Minibinder design against purine nucleoside phosphorylase

This site on purine nucleoside phosphorylase poses a problem of mixed chemistry: leucine and isoleucine side chains lie among amides, charged groups and exposed loop backbone. A binder has to cover the nonpolar surface without stranding polar groups away from water or a partner. All structures and outcomes here are computer predictions, and none has been measured.

Target sequence: MFGLSATWQSIQGVGTLSTTRDGGVSKPPFDSLNLGLHVGDNSQDVLNNRARVNAHFPKPAIWLNQVHSADVITVDERFDPNQTLTADALYTQLRNQPLAIMTADCLPILLSSSDGQEVAAIHAGWRGLEQGVINNTLACFKNAPSNIHAWLGPAIGANQFQVGQEVVELFTANNPLMHSAFKAQNNEKYLADIYLIATILLNQQGVINISGGEHCTVSQANLFFSYRRDGQTGRMASLIWRK

Starting binder, 71 residues: MIVDLDRFPDASDDDLNFRRFEILYAALAFLLPKEERDKIRFRFKGEIRTFEEMLKLRGMTEQEYKDKYGI

Here is the predicted structure of the unmutated complex.
């Protein structure tokens, strides 16, 4: 019903949840646990679905207006949860405050320090990845990158994620390791491995504890919404909180 | 350290997984001293393999790897 969790066996006091498409009230093409208000679904159905997710927490999750940027918001004691926030990542040290990232093919990345005292969530499309959303989010952490764990949530798989040559050029211009994350196809199109791109970027920042990346949102239609597959569709969310 | 190549949803695509093997080792080699690099292992097709074993399966020599990645 509720989805996947990160497999961080060594981290205490951190919860994670990555939703599937099941367990909500939305109708086709948003059937059924659509969490995105901006996709053309009935807004009351989305609010009901979000209430189902929030029922597991003492505080409502914080949702972003995601714009494929590299911007990160720190959530502290002064945070107003009723404000609309425009960014593509969230960081907090607060207990019991879920951070939410919505996706339908883009990569959700959940981060926790080894001691469980710092958590973050990243909405990582290729544009945000190229612009440094991982770097900017890691810069919020007080722990060294070697003490940060990353979980890569459900995203579009390497055999489905077609991009143009301009994307390849952006990633490979100053980073020779990125060439192997792209496989040439016909007509100047490439298949991009977003899990490998994120892993390279995390490694280059010093993060070595990386897990997840086990799904393809396009090919697993029974579990996940996918914009690339369906066009107008719902959004899953990936959430992290300190307990 | 075990780099789990079987975790990817398309792990049966040998071309993709060999590309991942090559690049993930290179990325980690920039982070780690030689002693730690020598301890890296790969889970590939259900077995734990050394870097040398992965190169052999890939059909690539250590010299070819060094020439390609500068390590």
């Amino acid at each position: 019903m509720f989805g996947l969790s990160a497999t961080w066996q060594s981290i205490q006091g951190v919860g994670t949840l990555s939703t599937t498409r099941d367990g909500g009230v939305s109708k086709p093409p948003f059937d059924s646990l659509n969490l995105g208000l901006h996709v053309g679904d009935n807004s009351q159905d989305v609010l009901n679905n979000r209430a189902r997710v929030n029922a597991h927490f003492p505080k409502p999750a914080i949702w972003l207006n995601q714009v494929h940027s590299a911007d990160v918001i720190t959530v502290d004691e002064r945070f107003d949860p009723n404000q609309t926030l425009t960014a593509d990542a969230l960081y907090t040290q607060l207990r019991n405050q879920p951070l939410a990232i919505m996706t339908a093919d883009c990569l959700p990345i959940l981060l926790s320090s080894s001691d469980g005292q710092e958590v973050a969530a990243i909405h990582a499309g290729w544009r945000g990845l190229e612009q440094g959303v991982i770097n900017n989010t890691l810069a919020c952490f007080k722990n060294a990158p070697s003490n940060i764990h990353a979980w890569l949530g459900p995203a579009i798989g390497a055999n489905q994620f077609q991009v143009g040559q301009e994307v390849v050029e952006l990633f490979t211009a100053n980073n020779p390791l990125m060439h192997s994350a792209f496989k040439a196809q016909n007509n100047e199109k490439y298949l991009a491995d977003i899990y490998l791109i994120a892993t390279i970027l995390l490694n280059q920042q010093g993060v070595i504890n990386i897990s997840g990346g086990e799904h393809c949102t396009v090919s697993q239609a029974n579990l996940f919404f996918s914009y690339r597959r369906d066009g107008q569709t719902g959004r899953m969310a990936s959430l992290i909180w300190r307990k | 350290m075990i780099v789990d190549l079987d975790r990817f949803p398309d792990a049966s695509d040998d071309d993709l997984n060999f590309r991942r093997f090559e690049i993930l080792y290179a990325a980690l080699a920039f982070l780690l001293p030689k002693e730690e690099r020598d301890k890296i292992r790969f889970r590939f097709k259900g077995e734990i393999r050394t870097f040398e074993e992965m190169l052999k399966l890939r059909g690539m020599t250590e010299q070819e790897y060094k020439d390609k990645y500068g390590i």

The binder meets the target mainly through its first helix and the loop leading into it. Each edit is made on the working design, the best one so far, and the result is compared with it.

Design 1. Ala27→Val changes a residue in the binder's first helix that rests against the target's Asn203. The design ranks far better and becomes the working design. Valine keeps the same partner, so no new contact explains the gain. Its two extra methyl groups may simply fill the space beside Asn203 more snugly.

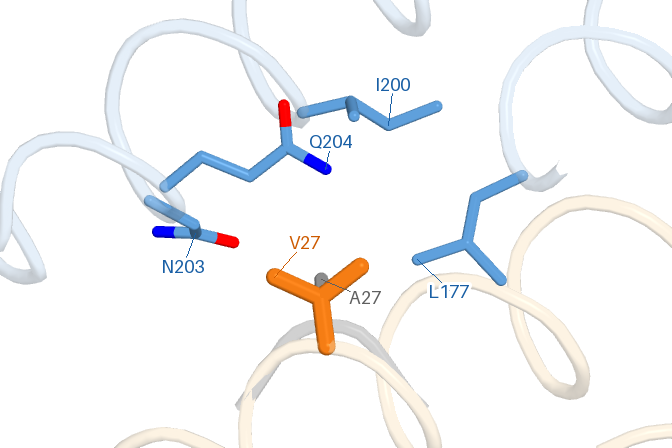
Ala27→Val near the target's Leu177, Ile200, Asn203 and Gln204, with the old side chain in gray, the new one in orange and target residues in blue. Dashes in these pictures mark polar contacts in a single prediction; the text goes by what most predictions agree on, which may be fewer bonds.

Design 2. Leu24→Gln alters a first-helix residue that lies against the target's Leu196 and Thr199. The ranking is far worse, and leucine stays. Glutamine only grazes those two residues and Asn203. The binder's Ile23 also loses contact with Leu196, and its Arg19 with Lys183, although its Tyr69 reaches Leu177. A polar amide is probably a poor substitute for leucine on this largely nonpolar patch.

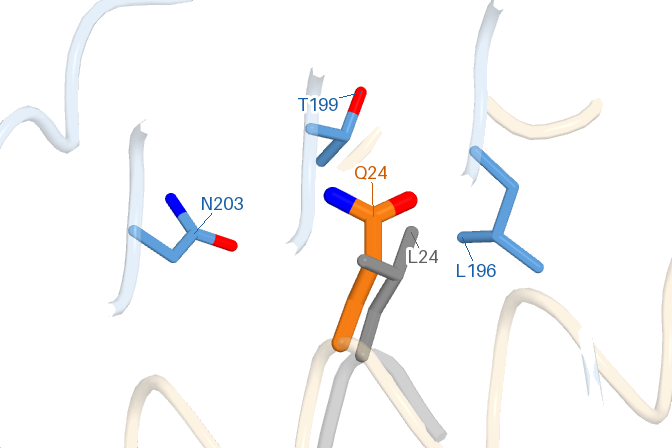
Leu24→Gln with the target's Leu196, Thr199 and Asn203.

Design 3. Pro9→Arg falls in the binder loop, where proline sits against the target's Glu214, His215 and Cys216. This design ranks worse and is set aside. Arginine retains those partners, reaches Gln220 and forms a backbone hydrogen bond with Gly213, while the binder's Arg7 gains contacts with Thr199, Ser211 and Glu214. These additions do not account for the decline, though ordering a long, flexible side chain may cost more than they return.

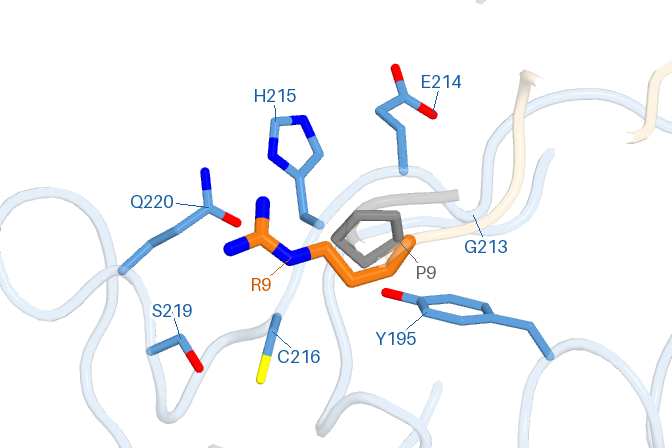
Pro9→Arg beside the target's Tyr195, Gly213, Glu214, His215, Cys216 and Gln220.

Design 4. Phe30→Lys replaces a first-helix ring that has no consistent target contact in the working design. The result ranks better, and the edit is carried forward. Lysine just brushes the target's Leu177, and the binder's Pro9 picks up contact with Tyr195. The position seems to lie at the rim of the interface, where a water-loving side chain may be more suitable than an underused aromatic ring.

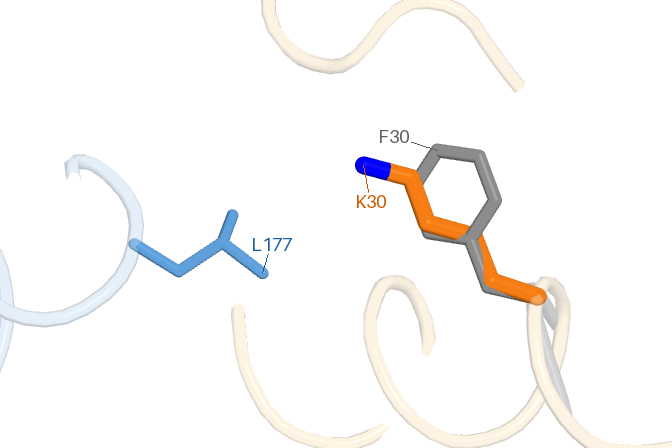
Phe30→Lys and the target's Leu177.

Design 5. Ile23→Lys edits a first-helix residue nestled against the target's Leu177, Ser180 and Ile200. It ranks far worse, so the working design is unchanged. No reliable bound arrangement is predicted, leaving no new contacts to interpret. A likely cause is that lysine brings a long, charged side chain into mostly nonpolar surroundings.

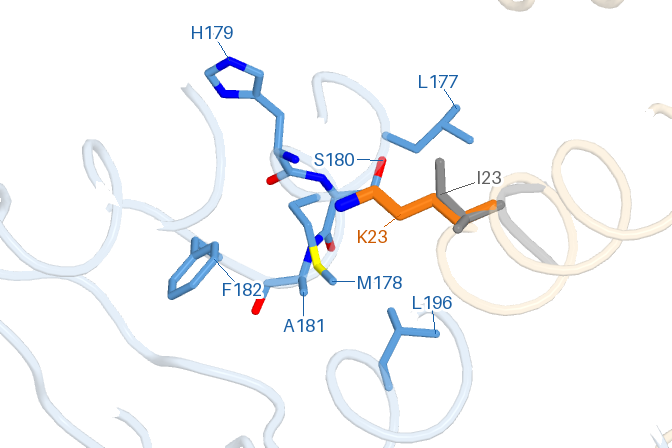
Ile23→Lys, overlaid on the working design's pose, with target residues including Leu177, Ser180 and Leu196.

Design 6. Arg20→His changes a first-helix residue that forms a salt bridge with the target's Asp193 and leans on Leu196. The design falls to a far worse rank and is dropped. The prediction does not settle on a trustworthy placement for the binder. Histidine is shorter than arginine and mostly uncharged at neutral pH, so it probably cannot replace the pairing with Asp193.

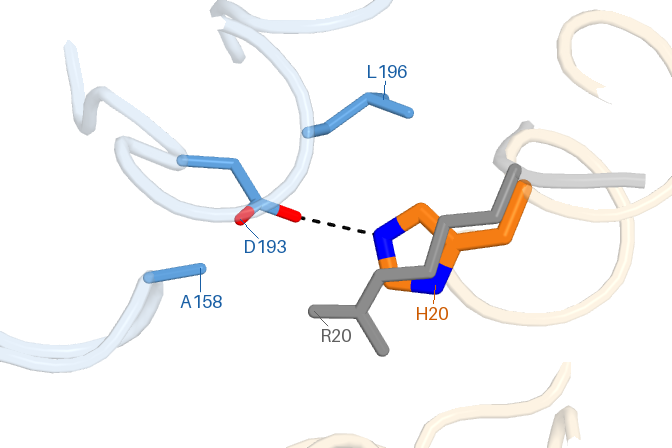
Arg20→His with the target's Ala158, Asp193 and Leu196.

Design 7. Asp15→Tyr replaces the first-helix acid that makes a salt bridge with the target's Lys183. The outcome is far worse, and aspartate is retained. Tyrosine still lies against Lys183, and the binder's Arg19 gains contact with Ser180, but the salt bridge is gone. This suggests that the lysine needs an opposite charge more than a surface to rest on.

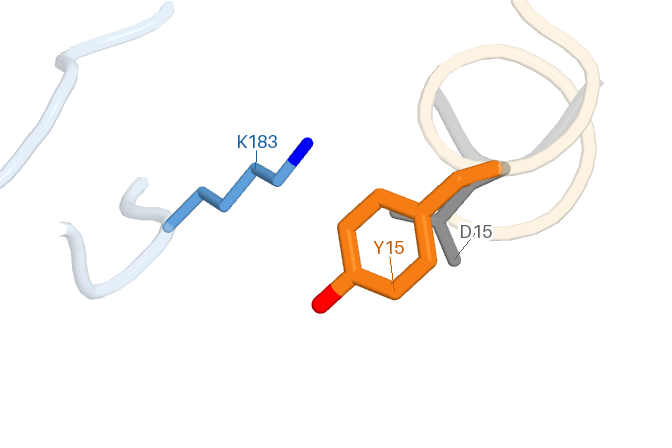
Asp15→Tyr facing the target's Lys183.

Design 8. Ile23→Ala shortens the binder side chain that touches the target's Leu177, Ser180 and Ile200. This ranks better and joins Val27 and Lys30 in the working design. Alanine contacts Leu196 and Ile200. The binder's Val27 now reaches Leu177, and its Arg19 gains contact with Ser180 and a hydrogen bond to the backbone of Phe182. Taken with the lysine result, this suggests a tight, nonpolar spot where a small residue lets the helix seat more comfortably.

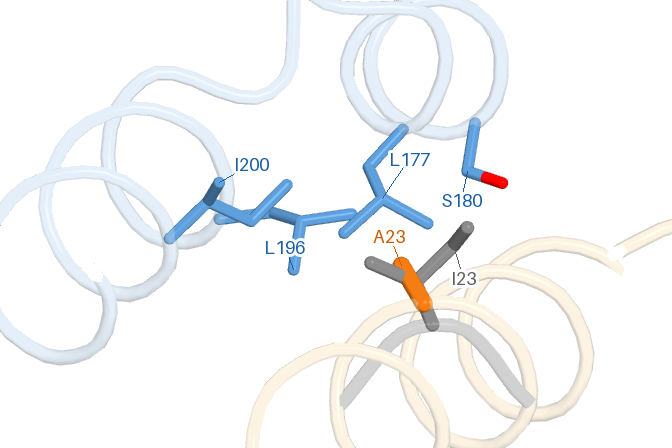
Ile23→Ala among the target's Leu177, Ser180, Leu196 and Ile200.

Design 9. Leu16→His alters a first-helix residue in contact with the target's Ala158. The ranking is about the same, and the edit is not adopted. Histidine keeps that contact and hydrogen-bonds to Asn159, while the binder's Asp13 trades its own bond to Asn159 for a salt bridge with Lys183. The polar interactions appear to be reshuffled with little net benefit.

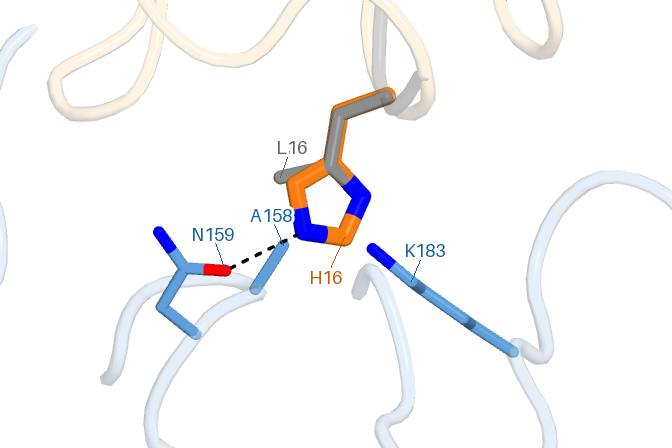
Leu16→His near the target's Ala158, Asn159 and Lys183.

Design 10. Arg19→Trp changes a first-helix residue that touches the target's Ser180 and Lys183 and hydrogen-bonds to the backbone of Phe182. The design ranks far worse, so arginine remains. Tryptophan keeps the two contacts but loses the hydrogen bond. Elsewhere in the binder, Asp15 loses its salt bridge with Lys183, Asp13 switches from Asn159 to Lys183, and Ala23 leaves Leu196. The bulky ring probably both removes a well-placed donor and unsettles its neighbors.

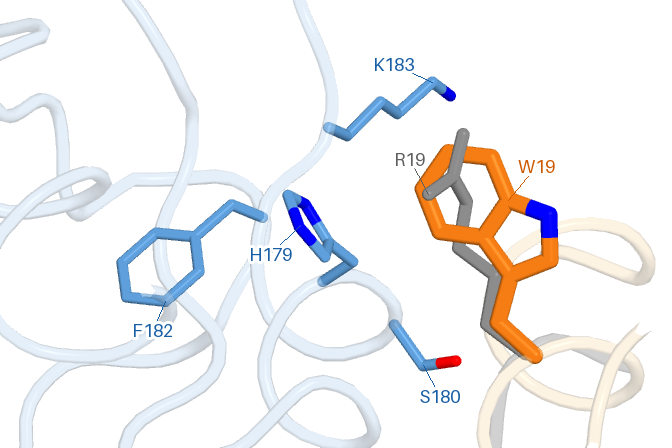
Arg19→Trp with the target's His179, Ser180, Phe182 and Lys183.

Design 11. Asp10→Glu lengthens a binder loop residue that hydrogen-bonds to the backbone of the target's Ala158. There is no real change in rank, and aspartate stays. Glutamate preserves the bond and adds contact with Gly157, Ala158 and Asn159. Either acid seems able to serve, with the extra length adding little.

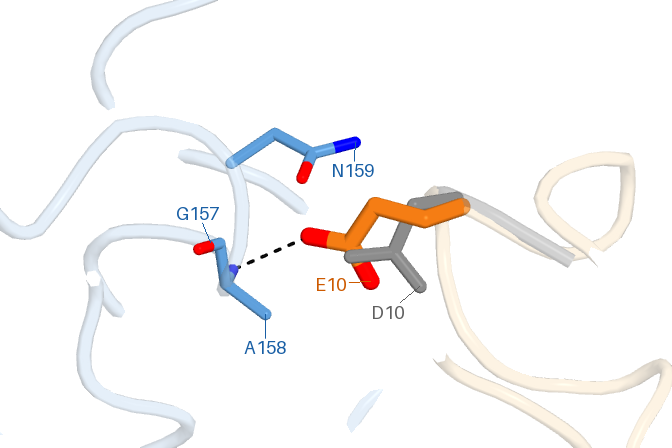
Asp10→Glu beside the target's Gly157, Ala158 and Asn159.

Design 12. Arg7→Tyr edits the binder loop residue that hydrogen-bonds to the backbone of the target's Gly212. The result is far worse and is discarded. Tyrosine lies against Gly212 and Glu214 and hydrogen-bonds to the latter, but the bond to Gly212 disappears. Arginine's flexible, positively charged donor group probably suits this exposed backbone and its acidic neighbor better than a rigid phenol does.

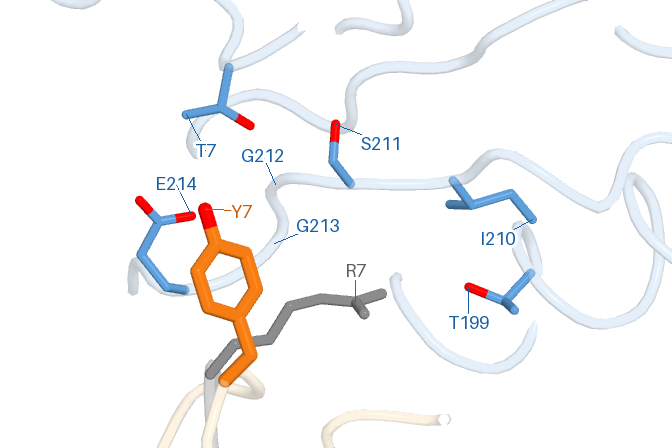
Arg7→Tyr with target residues including Ser211, Gly212, Gly213 and Glu214.

Design 13. Met1→Leu changes the start of the binder's first strand, which rests on the target's Ile208. The two designs rank about level, and methionine is kept. Leucine makes only glancing contact with Ile208. Since loosening this contact costs so little, it is probably peripheral.

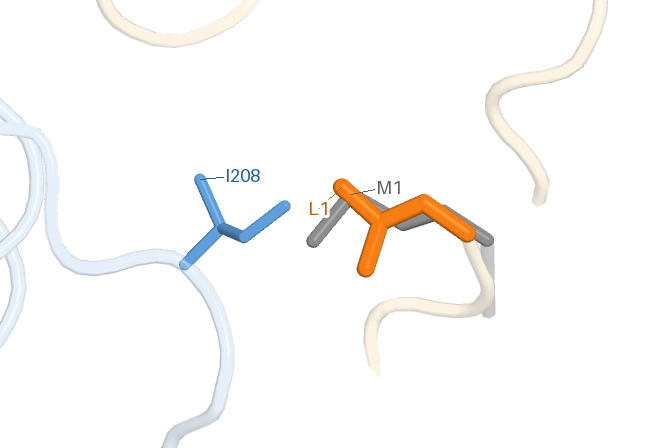
Met1→Leu next to the target's Ile208.

Design 14. Pro9→Ala removes the binder loop's ring from against the target's Tyr195, Glu214, His215 and Cys216. The rank is essentially unchanged, so proline stays. Alanine keeps only His215 of these partners but forms a backbone hydrogen bond with Gly213, which may offset the loss. The binder's Arg7 gains Ser211, and its Asp10 gains contact with Asn159 while losing the bond to Ala158. Arginine made the same Gly213 bond yet ranked worse, so compactness may be what matters here.

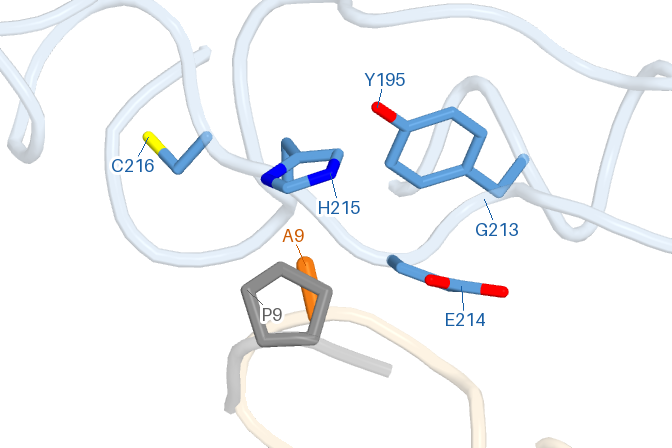
Pro9→Ala with the target's Tyr195, Gly213, Glu214, His215 and Cys216.

Design 15. Tyr69→Phe removes the hydroxyl from a ring in the binder's fourth helix that touches the target's Leu177. This ranks about the same and is not carried forward. Phenylalanine holds the same contact, and the binder's Leu28 gains one with Asn203. The hydroxyl appears to contribute little.

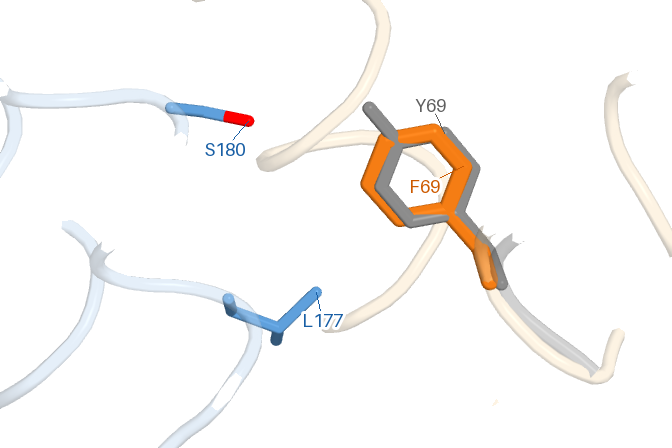
Tyr69→Phe near the target's Leu177 and Ser180.

The best overall is design 8, which carries Ile23→Ala + Ala27→Val + Phe30→Lys. It ranks far better than the starting binder, and its interface is predicted with confidence.

Final sequence: MIVDLDRFPDASDDDLNFRRFEALYAVLAKLLPKEERDKIRFRFKGEIRTFEEMLKLRGMTEQEYKDKYGI

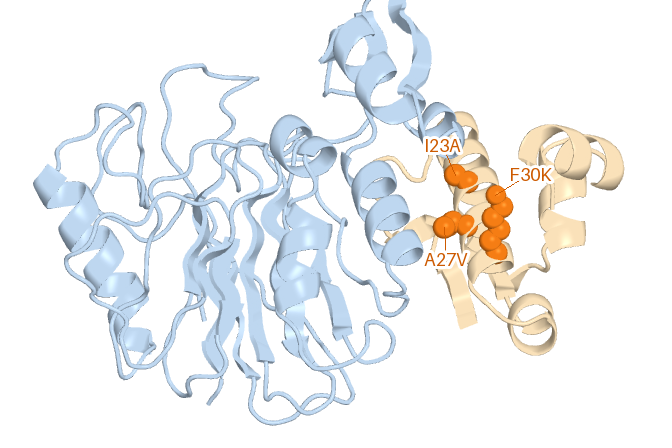
The final complex, with the target in pale blue, the binder in pale orange and the side chains that differ from the start as orange spheres.

The predictions favor a binder helix with closely fitted nonpolar residues at the center: a small alanine at 23 against the target's Leu196 and Ile200, leucine at 24 against Leu196 and Thr199, and valine at 27 against Leu177, Asn203 and Gln204. At the rim, they prefer lysine to phenylalanine at binder position 30.

Around that center, they favor specific polar partners. The binder's Arg20 and Asp15 pair with the target's Asp193 and Lys183, and its Arg19 and Arg7 bond to the backbone of Phe182 and Gly212. Binder positions 1, 10, 16 and 69 tolerate the one substitute tried at each, and position 9 accepts proline or alanine. The changes to avoid, on these predictions, are lysine at 23, glutamine at 24, arginine at 9, and aromatic rings in place of the four charged anchors.